The target was a YbjN domain-containing protein from Nocardia.

Target sequence: MTEGRLADSEIVDLATRLRSFNWSWRLADVSVLVDAFGWQVQTTRPDWGLLDDGFGMASGRVHGRDGAVEGIELRVTDYATDDPHGREQVRDAFAGMAVALSASFGEPSARKPGESAEIRWAGPDTTVQLTRLGNSVRLRLAANDYLRALDRAVELEAEGLL

Starting minibinder sequence: MKASELVSFVRELIERAQEVAKKLGIPSELYVERDDKGNVFFVFDFDGNSFFLEIDPNGNIVDEEYLRRFLRQFRRLSQ

Structure prediction before any mutation:
Amino acid sequence: MTEGRLADSEIVDLATRLRSFNWSWRLADVSVLVDAFGWQVQTTRPDWGLLDDGFGMASGRVHGRDGAVEGIELRVTDYATDDPHGREQVRDAFAGMAVALSASFGEPSARKPGESAEIRWAGPDTTVQLTRLGNSVRLRLAANDYLRALDRAVELEAEGLL
Amino acid sequence: MKASELVSFVRELIERAQEVAKKLGIPSELYVERDDKGNVFFVFDFDGNSFFLEIDPNGNIVDEEYLRRFLRQFRRLSQ
């Protein structure tokens, strides 16, 4: 296993297929999504689900509200060691994946700095996101309505209005 | 802080949140799972909003920014 991550071509393929996959976006139909991508369902509830996306237990997540899926999150690297080498591996994976995704999808629509760096490629109804966490990289596909509401809440919290 | 101590602290915090939810008649659920590498995964559903928390074997919270936002939101709702 070479650094335990998706190759750049694999994350482009995953993001492209995920963004284009036509399904109900209902929690009740998550098995359709999982079967199409070769993942495994671990647990489902009316508003969320945990998946194994190939990187282990709970590596994939589905969240929603009122039975409608709002986001699909996938860990696309192994957990890195808690040291400078592990942090470097995560930064390098994130940078390489970001370059590959940008080459395929075009210039990012947003970059969000902070403790969890994030890059976004917005589409008409959904947005692809790549996030660098302390020990891993995640790919997310989120409904634009949900993301807009989330961004608004974050802005209000930062301004002290929530 | 050791991973086990952080897991216990987070569980206690969520259990307090569940007590508040119960008194207010708000549905909630806590799901906890541990993998064979020692990572601990929490999913806390509060009034239809799911919160995902992950604690690695070294006692790190994987997404601290999200946790801090959740705690502020829940404190506001519990007042």

All structures and effects on binding described here were computed, not measured.

The first design combined Y31R, D45E and D63T. Binder Y31 had hydrogen-bonded to target T43 and packed against T43, W48 and L50, while D45 lay near the like-charged target D47 and D63 touched target L133. The variant was predicted to be a severely compromised binder, and no reliable complex emerged. Replacing an aromatic ring with a charge beside a hydrophobic patch was a plausible cause, although the changes were not separated.

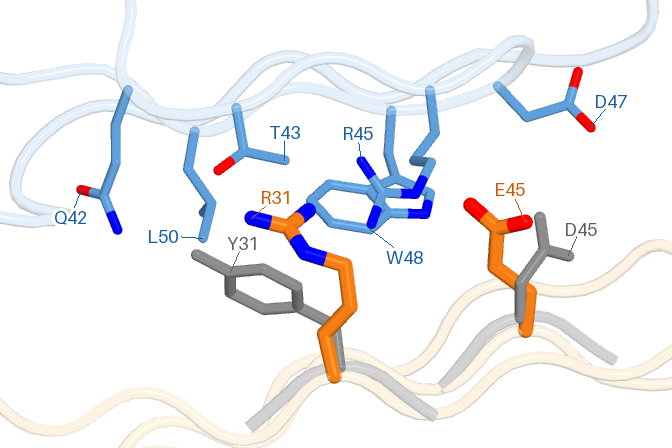
Y31R and D45E laid onto the earlier pose near target T43, D47, W48 and L50, with old side chains gray, new ones orange and target residues blue. Throughout, dashed lines are the polar contacts of just the one model drawn; the description keeps to bonds found in a majority of the models.

The next design carried E33Y, D35N and F52I. Binder E33 and D35 had rested on target M57, and F52 on target W48, L50, R61 and H63. This sequence bound more loosely in the model. Y33 reached target W48 and L50 and N35 hydrogen-bonded to target Y79, but I52 kept only target R61. The smaller side chain probably covered this broad surface less well than a ring.

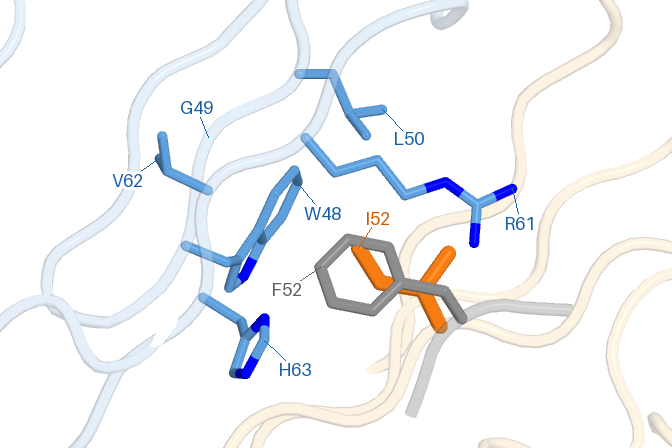
F52I with target W48, L50, R61 and H63.

S50I and E65R altered a binder serine that touched target W48 and a glutamate with no lasting contact. The pair was predicted to improve binding and was carried forward. I50 packed against target D47, W48 and H63, while binder R65 formed a salt bridge with target E73 despite lying near target R61 and R140. Either the added nonpolar surface or the new charge pair could have been responsible.

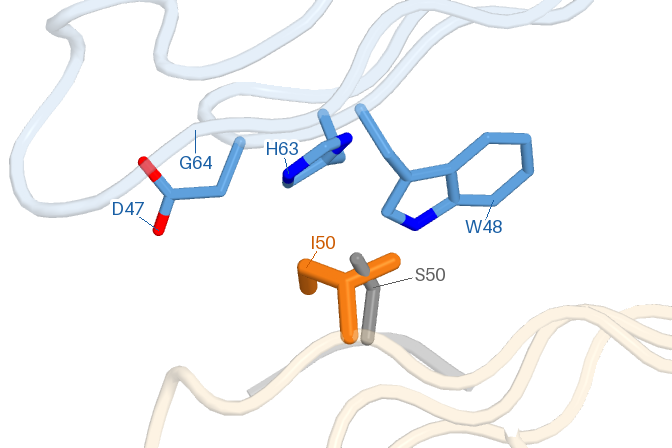
S50I with target D47, W48 and H63.

R34M and V43E followed. Binder R34 had only grazed target M57, whereas V43 sat against target W48 and L50. Incorporating both was expected to reduce affinity sharply, and the binder could not be placed with confidence. A carboxylate at position 43 would probably be costly to bury against these hydrophobic residues.

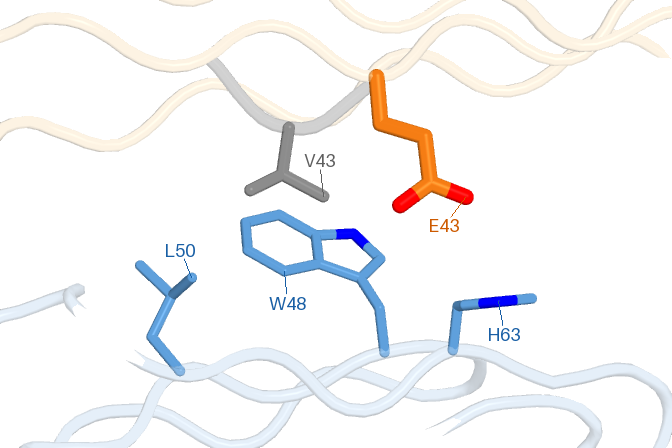
V43E with target W48, L50 and H63.

E29D and E54S shortened two acidic binder residues. E29 had paired with target R45, and E54 had formed salt bridges with target R61 and R138 and a hydrogen bond with Y79. Against the current lead, predicted binding was judged far worse. D29 kept its salt bridge, but S54 merely brushed target Y79, suggesting that the lost charge pairing at position 54 mattered most.

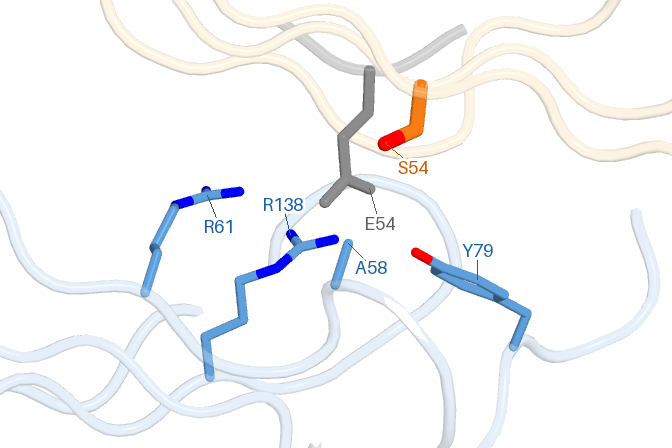
E54S with target R61, Y79 and R138.

R34K and D56Y replaced binder residues in marginal contact with target M57 and N135, respectively. The variant behaved as a weaker binder in the prediction. K34 remained marginal, and Y56 gained a hydrogen bond to the backbone of target A80. These contacts did not explain the decline.

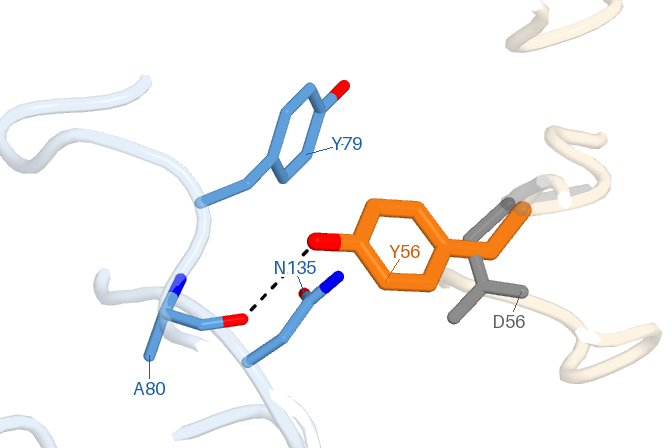
D56Y with target Y79, A80 and N135.

Another design brought together F52V, E54R and R68Q. In the current lead, binder F52 lay on target L50, R61 and H63, E54 bridged target R61 and R138, and R68 had no stable partner. Modelled binding was much looser, with no dependable pose. An arginine at position 54 would likely be repelled by the target arginines, and valine would leave more of the surface under position 52 uncovered.

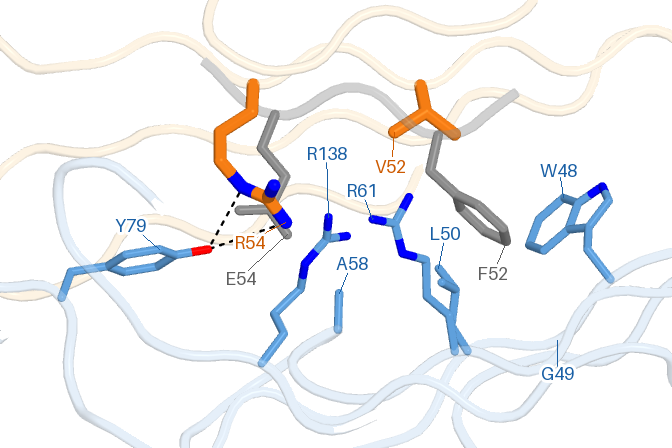
E54R and F52V with target L50, R61, Y79 and R138.

E54R was also combined with F41L and D47G. Besides the glutamate between the target arginines, this replaced binder F41, which packed on target M57 and A58, and binder D47, which skimmed target R65. The combination was predicted to impair binding severely and gave no credible complex. The charge reversal shared with the previous design was the likeliest cause.

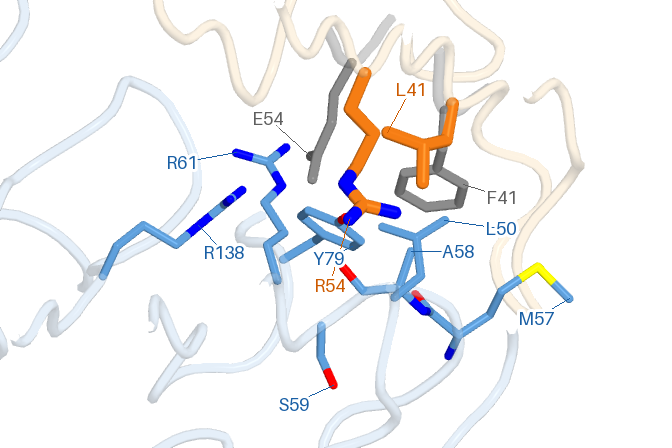
E54R and F41L laid onto the earlier pose near target M57, A58, R61 and R138.

E33K was paired with V43E, changing binder residues that contacted target M57 and the target W48/L50 patch, respectively. Expected affinity fell steeply, and the binding position was left uncertain. Both designs containing V43E had now fared this way, consistent with a need for a nonpolar residue there.

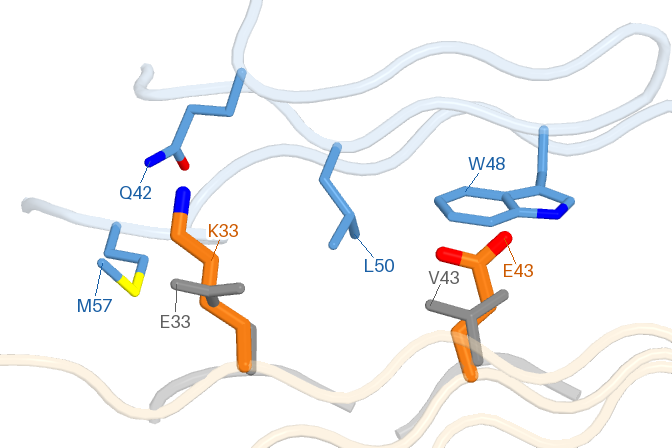
V43E and E33K laid onto the earlier pose near target W48, L50 and M57.

D56Q, V62W and R69D came next. Binder D56 had lightly touched target N135, V62 had packed on that same residue, and R69 lay against target L150. Computed binding was worse than for the current lead. Q56 hydrogen-bonded to target N135 and W62 reached target L133, but D69 sat near the like-charged target E157, and binder N60 lost its hydrogen bond to target D82. These costs may have outweighed the gains.

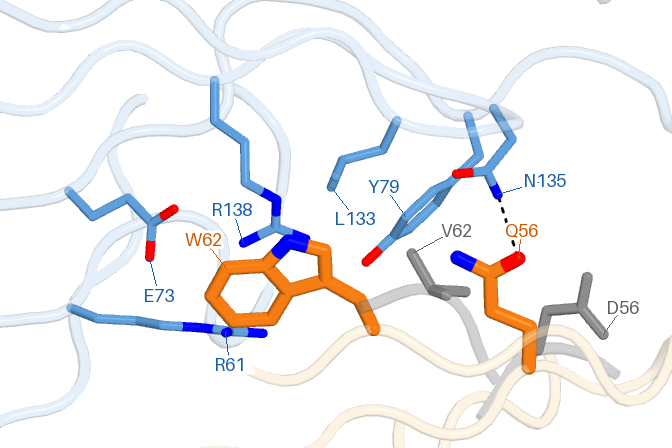
V62W and D56Q with target Y79, L133 and N135.

The following design contained R34S, D45E and P57A. Binder R34 had little contact with target M57, D45 was close to target D47, and P57 made no steady contact. The variant was modelled as an improved binder and became the current lead. S34 and A57 added no direct contacts, whereas E45, though still near target D47, packed against and hydrogen-bonded to target W48. Binder R65 also gained a salt bridge with target E118. The longer reach of glutamate plausibly helped, which made D45E an unlikely sole cause of the first design's result.

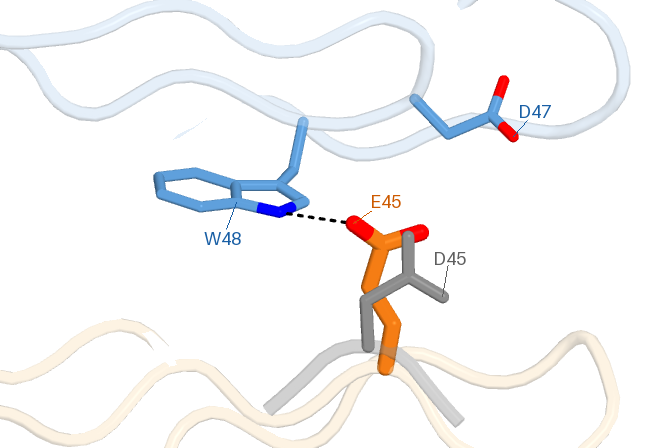
D45E with target D47 and W48.

E45L, E54K and R76E replaced the binder glutamate on target W48, the glutamate between target R61 and R138, and an arginine without a persistent contact. The sequence was predicted to bind far more loosely and had no trustworthy pose. Lysine at position 54 presumably met the same repulsion as arginine, and leucine could not supply the hydrogen bond to target W48.

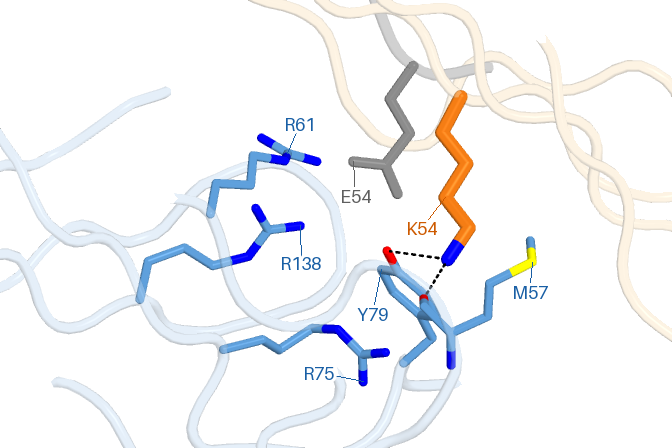
E54K with target R61, Y79 and R138.

A17G and E33K changed a residue of the binder's first helix with no steady target contact and a strand residue resting on target M57. They probably impaired binding, according to the prediction. K33 still touched target M57, so the contacts offered no clear reason, though glycine may have destabilized the helix. The decline was milder than when E33K accompanied V43E, again implicating V43E in that earlier result.

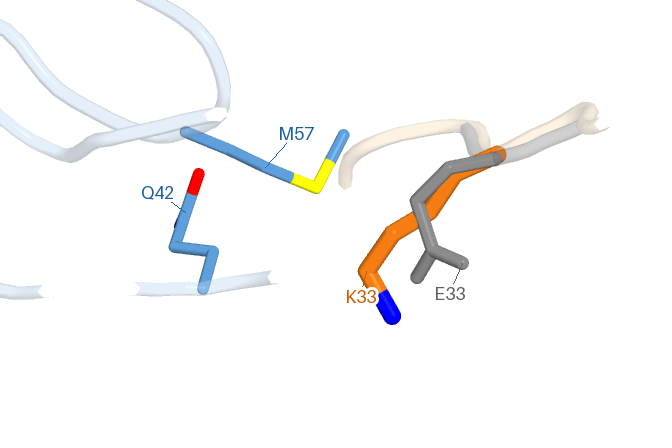
E33K with target Q42 and M57.

D35G, F41I and Y66E were introduced together. Binder D35 had packed on target M57, F41 on target M57 and A58, and Y66 had hydrogen-bonded to target R140. The changes were expected to boost affinity and were retained. G35 and I41 made only slight contact, and E66 made none that lasted. However, binder E33 gained hydrogen bonds to target Q42 and T43, while binder Y31 left target T43 and L50. The smaller side chains may have let the binder's sheet settle differently on the target.

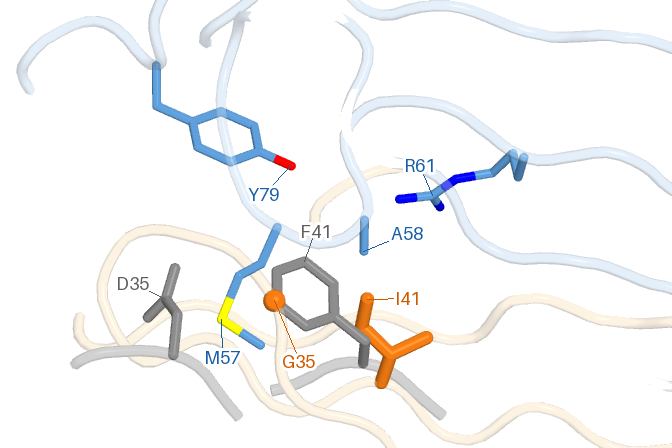
F41I and D35G with target M57, A58 and R61.

F52W and V62L enlarged two binder residues, the first lying on target W48, L50, R61 and H63 and the second on target Y79. Predicted binding was judged worse than that of the current lead. W52 kept its partners and added target V62, and L62 stayed on target Y79. Elsewhere, binder D36 lost target R75 and Y79, and binder N49 lost its hydrogen bond to target R65. The extra bulk may have displaced neighboring contacts.

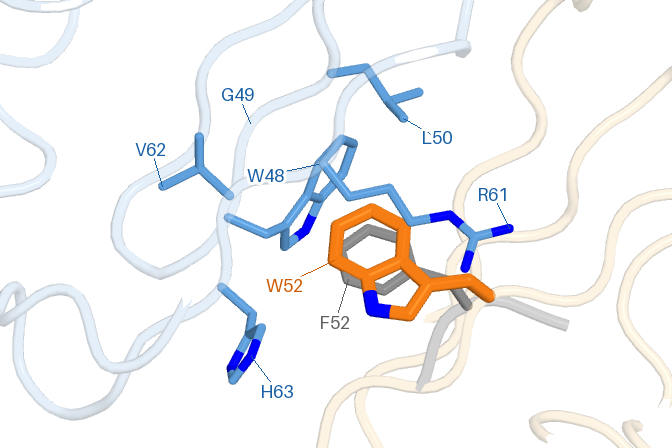
F52W with target W48, L50, R61, V62 and H63.

V62L was also paired with I41L. Binder V62 had packed on target Y79, and I41 had only glanced off target A58 and R61. The variant behaved as a poorer binder in the model. L41 reached target L50 and L62 remained on target Y79, but binder E33 and N49 lost hydrogen bonds to target Q42 and R65, respectively. The N49 bond disappeared in both V62L designs, suggesting that leucine shifted the fit, although it was never tested alone.

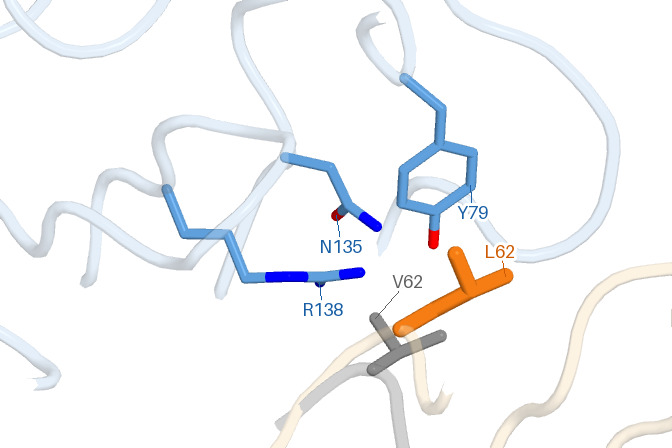
V62L with target Y79, N135 and R138.

The best design overall carried R34S, D35G, F41I, D45E, S50I, P57A, E65R and Y66E. It had a confidently modelled interface and was predicted to bind far better than the starting minibinder.

Final sequence: MKASELVSFVRELIERAQEVAKKLGIPSELYVESGDKGNVIFVFEFDGNIFFLEIDANGNIVDERELRRFLRQFRRLSQ

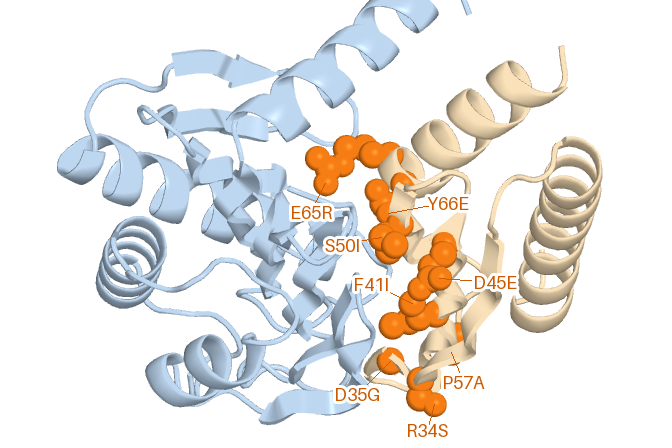
The final complex, with the target pale blue, the binder pale orange and side chains that differ from the start shown as orange spheres.

The predictions favored a binder that covered the target surface around W48, L50 and H63 with Y31, a small nonpolar residue at 43, isoleucine at 50 and phenylalanine at 52. Glutamate at binder position 54, paired with target R61 and R138, had the most consistent support, since every design that replaced it fared far worse. The preferred design also used glutamates at 33 and 45 to hydrogen-bond to target Q42/T43 and W48, respectively, and arginines at 65 and 72 to pair with target E73/E118 and E157, respectively. Small side chains at 34 and 35 and isoleucine at 41 accompanied the gains. The predictions disfavored positive charge at 54, acid at 43 or 69, arginine at 31, smaller or larger replacements at 52, and residues bigger than valine at 62. Because every design combined changes, each of these preferences remained an inference.